The starting design is a 126-residue nanobody directed at a DUF5659 domain-containing protein from Lactococcus.

Target sequence: MENLKDKMYFCYSNKQKDFLNQKGIASLFSARHAKTNKLFYVFYQSEELGQALTEFTEKKAEFFKNN

Starting nanobody: QVQLQESGGGLVAAGGSLRLSCAASGNIRKIVAMGWYRQAPGKERELVASITINGITSYADSVKGRFTISRDNAKNTVYLAMASLKPEDTAVYYCAALAIESGREYLTYEDFLDYWGQGTQVTVSS

Backbone model:
Amino acid sequence: MENLKDKMYFCYSNKQKDFLNQKGIASLFSARHAKTNKLFYVFYQSEELGQALTEFTEKKAEFFKNN
Amino acid sequence: QVQLQESGGGLVAAGGSLRLSCAASGNIRKIVAMGWYRQAPGKERELVASITINGITSYADSVKGRFTISRDNAKNTVYLAMASLKPEDTAVYYCAALAIESGREYLTYEDFLDYWGQGTQVTVSS
């Protein structure tokens, strides 16, 4: 069984965050990881987010395949 | 600490409607998402609907188009409007909340805490 915190997606990539924003998917908030000081954006996992993440991965793979 | 109190459960005929309420109290400013789970006898608890502080909603496929989650503008109460109820919807319904215990500037996964209500019974008769 999946708790609400398991529905959060932690995005450490500004490129990915910008892509998600372009698709109309806003983060809930941003923070820094307490141990690494790395900036991350918290998104709520949804069907829409999942589709967008898959698209991001496919576009990244196509870019490297063509270059 | 966050306390959650469900209300609005009961017995309803198939095709009917109910509205569940969940009132949050305590450290409510730390809540970032709330939701409804349900557990039928002999089944695992499942997420039915959820809503974030910025209004993003999500639903299980089995309830899409029939259930609506909403939040009071005061942000202390969430509702589950249930329409076109079926015997399969019979379950104990639990309110859940996700809160951040520490300040929002620096976090780890352990700072996100899940809170649960006591549950309210919904029974749909055929």

Residues are numbered sequentially along each chain, not by an antibody scheme. All structures and binding effects here are computed, not measured.

The nanobody's CDR3 reaches from the target's Asn3, Leu4 and Lys5, across Phe10, Phe29 and Phe40, to the strand edge at Arg32. CDR2 sits against the target's Leu28 and Tyr44, and CDR1 touches its Phe29. The nanobody's framework also takes part, with Tyr37, Arg45 and Trp116 gathered around the target's N-terminus.

## Y106P

In CDR3, Tyr106 lies against the target's Arg32 and Ala34. Its replacement by proline is predicted to weaken binding greatly. The mutant cannot be placed reliably on the target, so there are no contacts to read. Proline may distort the stretch of backbone that pairs with the target's strand edge.

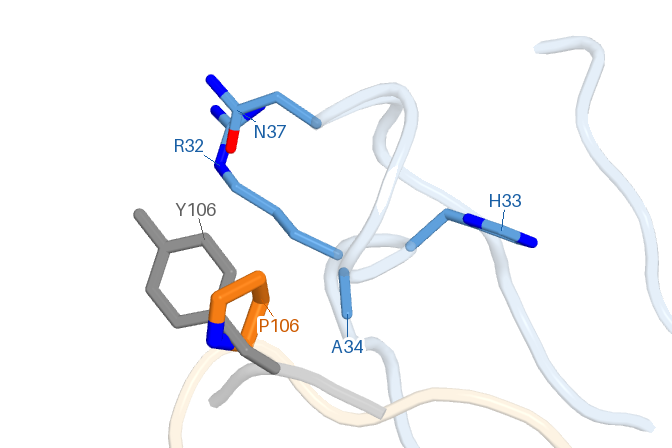
Y106P beside the target's Arg32, Ala34 and Asn37, with the old side chain gray, the new one orange and target residues blue. Throughout, dashed lines are the polar contacts of just the one model drawn; some don't hold up in repeat predictions, and the text doesn't count them.

## Y109P

Further along CDR3, Tyr109 touches the target's Lys5 and Phe10 and hydrogen-bonds to Asp6. Modelled with proline here, the nanobody is seemingly a stronger binder, and Y109P is carried forward.

Pro109 gives up Asp6 but keeps Phe10 and gains a hydrogen bond from its backbone to Lys5. CDR1 and CDR2 also shift, making new contacts with the target's Leu28 and losing some with Tyr44. A smaller residue may let the loop seat better.

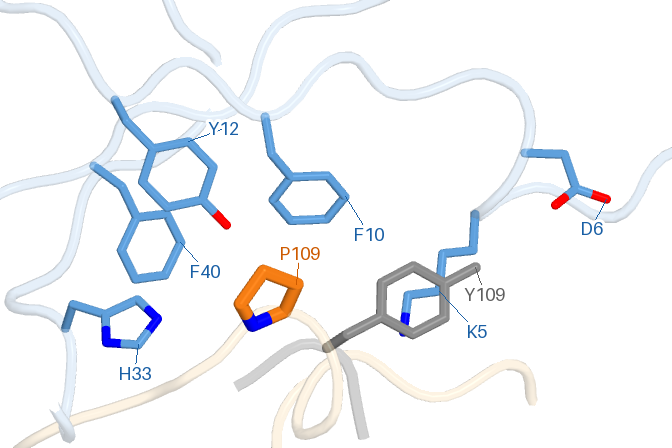
Y109P with the target's Lys5, Asp6 and Phe10.

## L107G

The nanobody's Leu107 rests on the target's Phe29, Ala31 and Phe40, and pairs backbone to backbone with Arg32 and Ala34. Put simply, glycine here is expected to make the binder hold far less tightly. No trustworthy binding arrangement emerges. Glycine probably both empties a hydrophobic site and loosens the paired backbone.

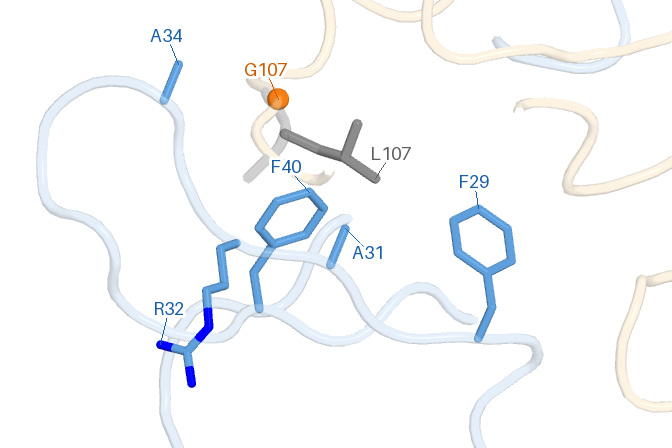
L107G with the target's Phe29, Ala31 and Phe40.

## F112Y

Phe112 of CDR3 nestles among the target's Phe10, Phe29, Phe40 and Val42, its backbone hydrogen-bonded to Lys5. The modelled complex bearing F112Y is likely much looser than with the best design so far. Tyr112 keeps the hydrogen bond, but of that cluster it touches only Phe29, and the other loops rearrange. The added hydroxyl presumably finds neither room nor a partner among these nonpolar side chains.

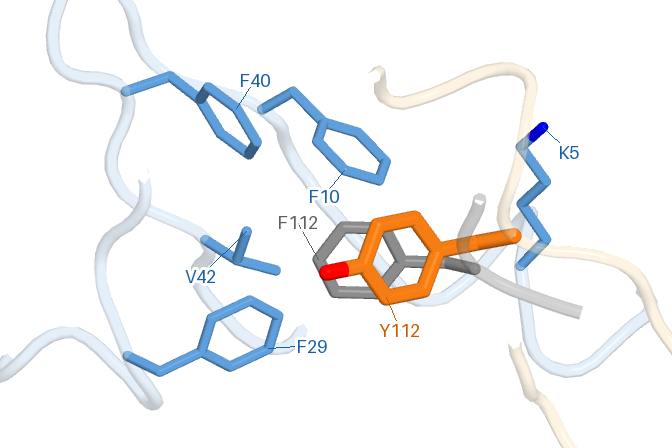
F112Y with the target's Phe10, Phe29, Phe40 and Val42.

## D114E

Near the end of CDR3, Asp114 touches the target's Asn3 and hydrogen-bonds to the backbone of Leu4 and Lys5. The D114E mutant is computed to bind less strongly than the best design so far. Glu114 merely touches Leu4, and the nanobody's Tyr37 and Trp116 lose the target's Met1. The charge is unchanged, so the longer side chain probably overshoots the backbone that aspartate holds.

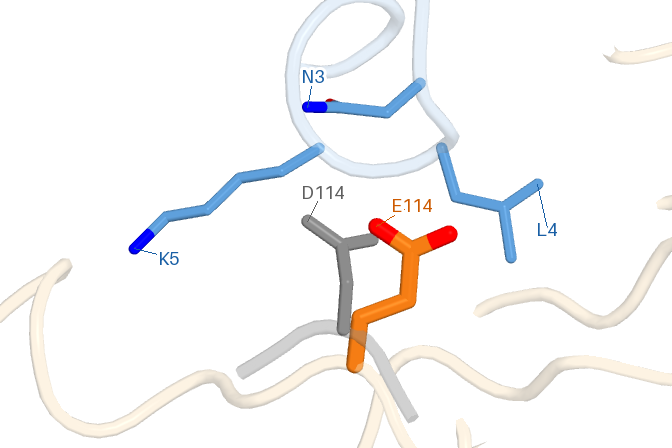
D114E with the target's Asn3, Leu4 and Lys5.

## A33P

Ala33 in CDR1 only grazes the target's Leu4 and Met8. In the calculations, proline here is predicted to weaken binding. Pro33 makes fuller contact with those residues, and the nanobody's Tyr37 and Ala96 also reach Leu4, although its Asn54 leaves the target's Leu28. The contacts do not explain the result, but proline may strain the backbone at the end of CDR1.

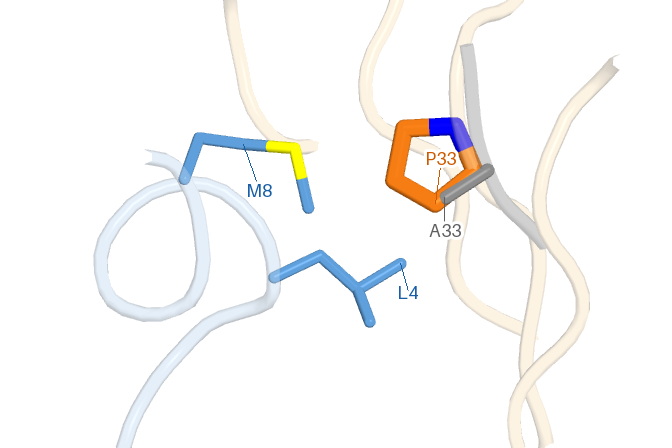
A33P with the target's Leu4 and Met8.

## S58E

In CDR2, Ser58 makes only glancing contact with the target's Tyr44. Modelled in the complex, the S58E mutant appears to be a stronger binder, and the replacement joins Y109P in the best design so far. Glu58 forms a salt bridge with the target's Lys7 and a hydrogen bond to Tyr44. Its length and negative charge seem well matched to these polar partners.

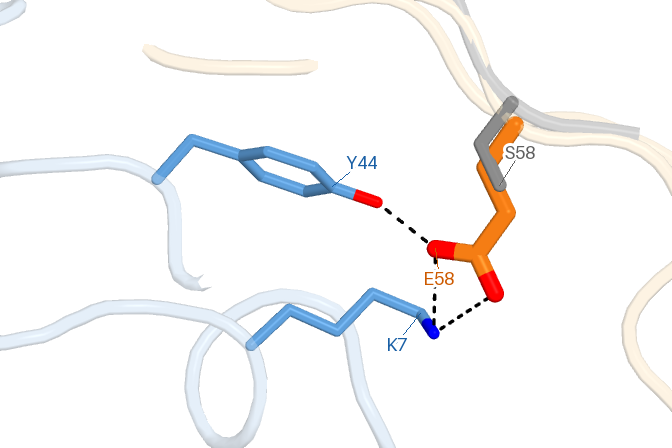
S58E with the target's Lys7 and Tyr44.

## L107T

Threonine now replaces the nanobody's Leu107, which covers the target's Phe29, Ala31 and Phe40. L107T is expected to make the binder stick less tightly. Thr107 preserves the backbone pairing with the target's Arg32 and Ala34 and still touches Ala31 and Phe40, but falls short of Phe29. Putting a hydroxyl against this hydrophobic surface is a likely cost.

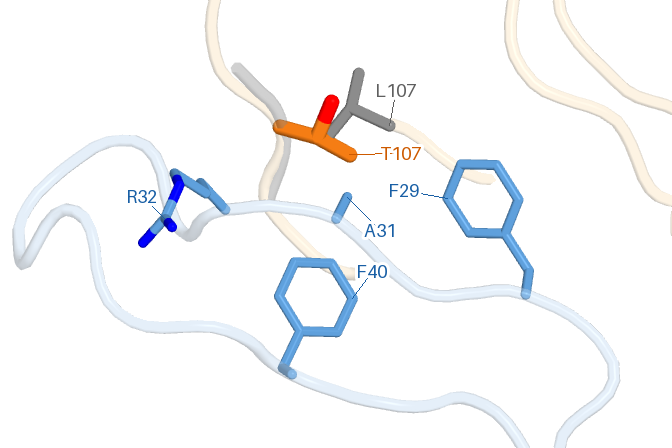
L107T with the target's Phe29, Ala31 and Phe40.

## F112L

The nanobody's Phe112, which contacts the target's Lys5, Phe10, Phe29, Phe40 and Val42, becomes leucine. The predicted complex is about as tight as with the best design so far, and Phe112 stays.

Leu112 retains only Phe10 and the backbone hydrogen bond to Lys5, while the nanobody's Pro109 picks up the target's Phe40. Since leucine gives up so much contact at no evident cost, tyrosine's problem was probably its hydroxyl, and an aromatic ring seems dispensable.

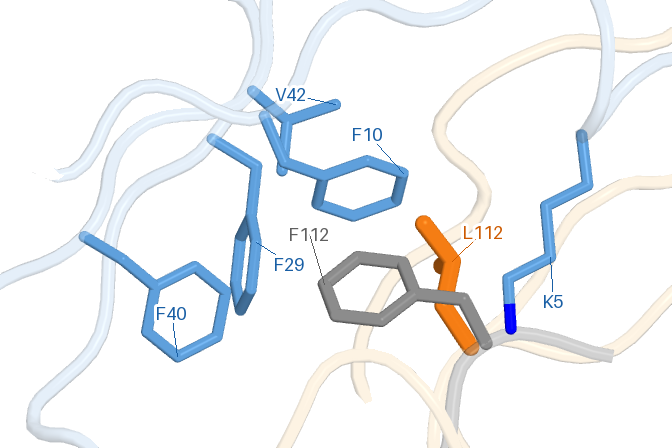
F112L with the target's Lys5, Phe10, Phe29, Phe40 and Val42.

## Y106R

At this stage the nanobody's Tyr106 lies along the target's Arg32 and Ala34 and hydrogen-bonds to Asn37. With arginine in its place, the mutant is computed to bind more strongly, and Y106R is added to Y109P+S58E.

Arg106 keeps those interactions and also lies against Asn37, though the nanobody's Thr108 loses touch with the target's His33. A long, flexible side chain with a polar tip may follow this edge better than a ring, while sparing the backbone proline's constraint.

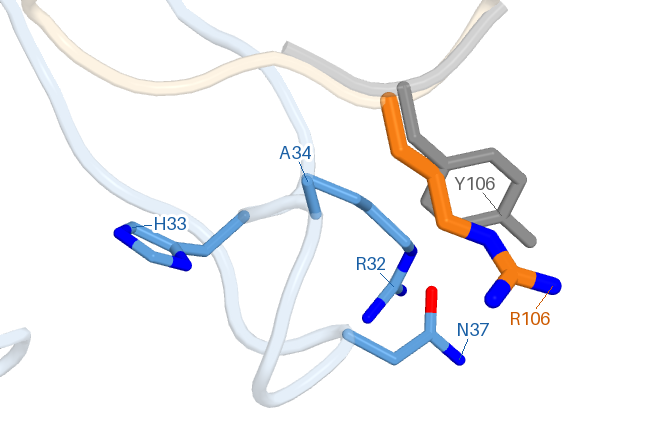
Y106R with the target's Arg32, Ala34 and Asn37.

## P109L

The nanobody's Pro109 touches the target's Phe10 and hydrogen-bonds through its backbone to Lys5. Leucine here is predicted to leave binding essentially unchanged, so proline remains. Leu109 makes the same contacts. The earlier gain therefore probably owes less to proline's rigidity than to exchanging tyrosine for a smaller, nonpolar residue.

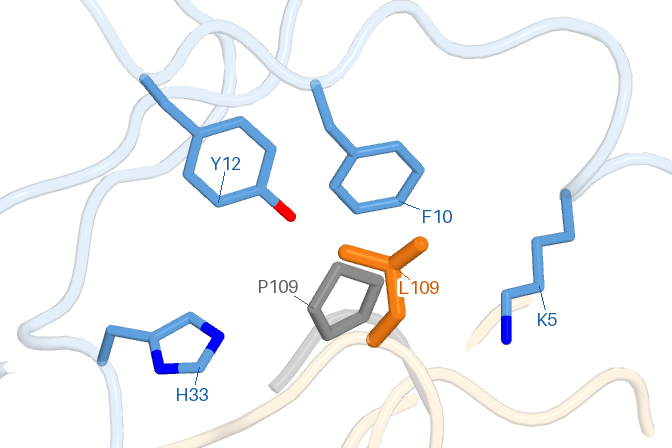
P109L with the target's Lys5 and Phe10.

## L107V

Valine is next in place of the nanobody's Leu107, over the target's Phe29, Ala31 and Phe40. In the model, this mutant is seemingly no different as a binder, and leucine is retained.

Val107 keeps the backbone pairing and Phe40 but loses Phe29 and Ala31. Other contacts adjust, with the nanobody's Arg29 reaching the target's Phe29. Valine and threonine are nearly the same shape, which suggests that threonine suffered from its polarity more than its size.

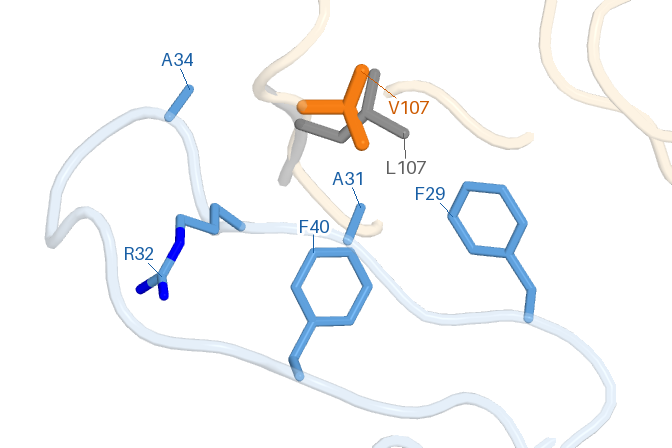
L107V with the target's Phe29, Ala31 and Phe40.

## L98W

Leu98, at the start of CDR3, sits against the target's Leu4, Lys5 and Met8. Tryptophan here is expected to loosen the binder's grip. Trp98 reaches further, to the target's Phe10 and Val42, and the nanobody's Asp114 gains a salt bridge with Lys5. However, the backbones of its Pro109 and Phe112 lose their hydrogen bonds to that lysine. The bulky ring probably displaces an arrangement worth more than the added contact.

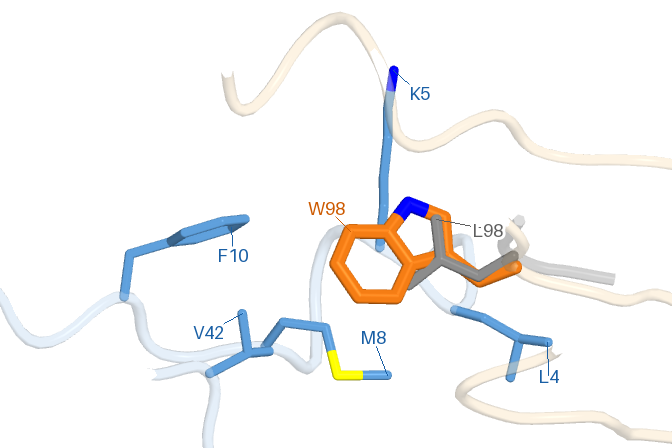
L98W with the target's Leu4, Lys5, Met8, Phe10 and Val42.

## D114L

The nanobody's Asp114, beside the target's Asn3 and hydrogen-bonded to the backbone of Lys5, becomes leucine. The modelled complex is likely far looser than with the best design so far. Leu114 touches Asn3 and Leu4 but cannot make the hydrogen bond, and the nanobody's Tyr37 loses its packing against Leu4. Together with D114E, this suggests that the site needs a short hydrogen-bond acceptor.

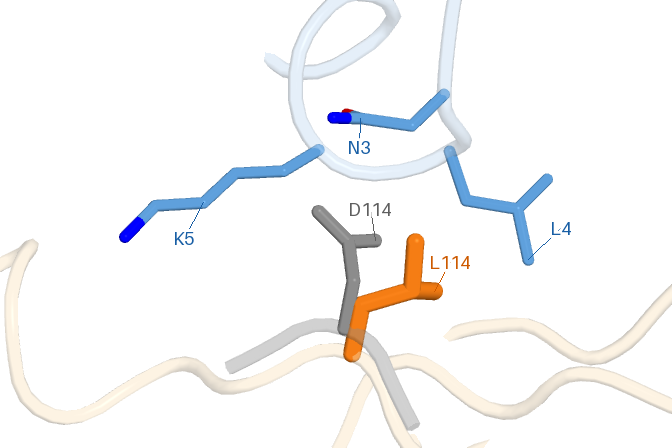
D114L with the target's Asn3, Leu4 and Lys5.

## L98R

Arginine replaces the nanobody's Leu98 against the target's Leu4, Lys5 and Met8. This mutant is computed to bind much less strongly than the best design so far. Arg98 loses Met8, and the nanobody's Tyr37 no longer rests against the target's Met1 and Leu4. A positive charge is probably unwelcome on a hydrophobic patch next to Lys5, and arginine, like tryptophan, may be too large.

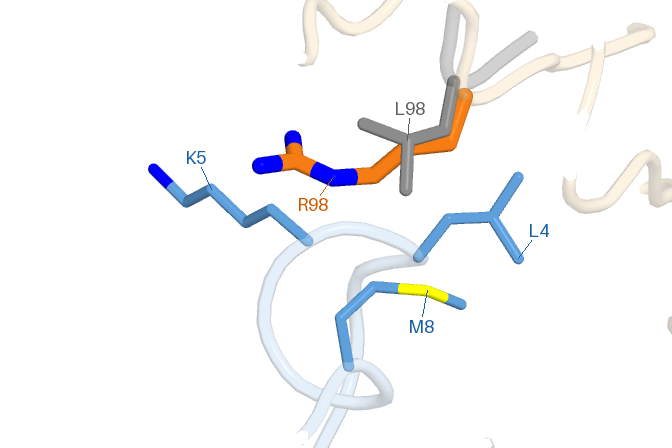
L98R with the target's Leu4, Lys5 and Met8.

## E58S

The nanobody's Glu58, salt-bridged to the target's Lys7 and hydrogen-bonded to Tyr44, reverts to serine. This replacement is predicted to weaken binding. Ser58 still hydrogen-bonds to Tyr44, but the link to Lys7 is gone, pointing to the salt bridge as glutamate's main contribution.

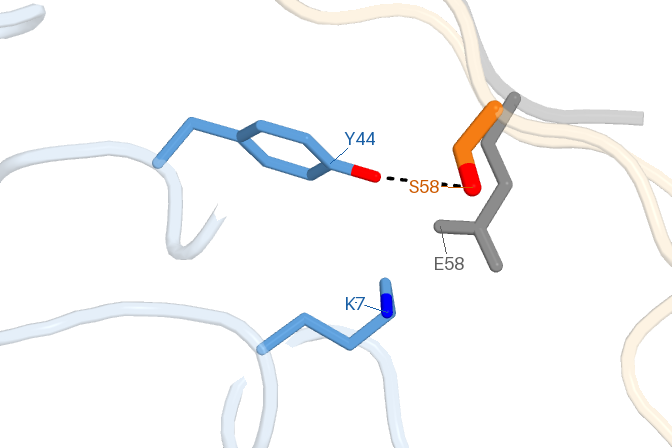
E58S with the target's Lys7 and Tyr44.

## E58Q

Glutamine takes the place of the nanobody's Glu58, the partner of the target's Lys7 and Tyr44. As modelled, the mutant is seemingly a weaker binder. Gln58 hydrogen-bonds to Lys7, Tyr44 and the backbone of the target's Gln45, so it is not short of partners. Having glutamate's reach without its charge, it suggests that the charge is what matters.

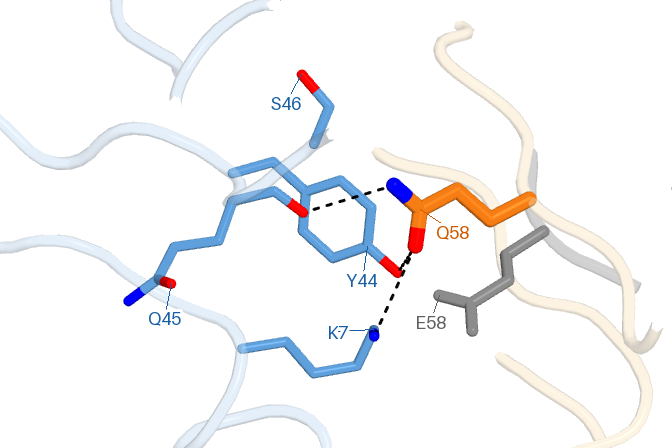
E58Q with the target's Lys7, Tyr44 and Gln45.

## What the target wants

The best design overall carries S58E+Y106R+Y109P. It is predicted to bind far more strongly than the starting nanobody, with a confidently modelled interface.

Final sequence: QVQLQESGGGLVAAGGSLRLSCAASGNIRKIVAMGWYRQAPGKERELVASITINGITEYADSVKGRFTISRDNAKNTVYLAMASLKPEDTAVYYCAALAIESGRERLTPEDFLDYWGQGTQVTVSS

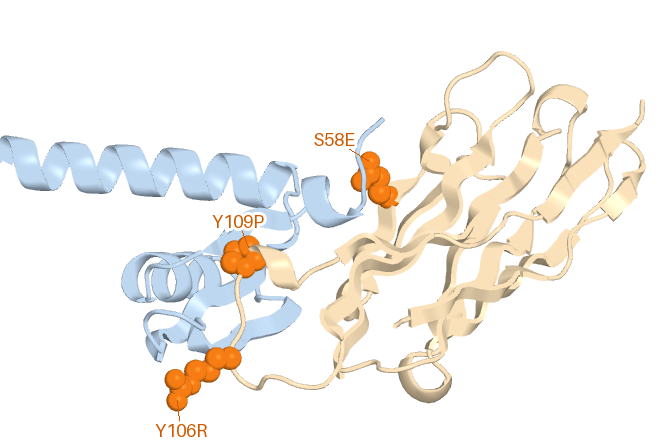
The whole final complex, with the target pale blue, the nanobody pale orange and the side chains that differ from the start as orange spheres.

The predictions favor nonpolar side chains over the target's Phe10, Phe29 and Phe40: leucine or valine at nanobody position 107, proline or leucine at 109, and phenylalanine or leucine at 112. At nanobody position 98, leucine suits the target's Leu4 and Met8 better than a bulky or charged residue.

Around this core, they favor specific polar partners from the nanobody: glutamate at 58 for the target's Lys7 and Tyr44, arginine at 106 beside its Asn37, and aspartate at 114 for the backbone of its Lys5. The nanobody's backbone hydrogen bonds, from 107 to the target's Arg32 and Ala34 and from 109 and 112 to its Lys5, also look worth preserving.

In the nanobody, the predictions argue against hydroxyls at 107 and 112, glycine at 107, proline at 33 or 106, and a longer or nonpolar residue at 114. Extra contact alone is a poor guide, and matching each site's size, polarity and charge appears to count for more.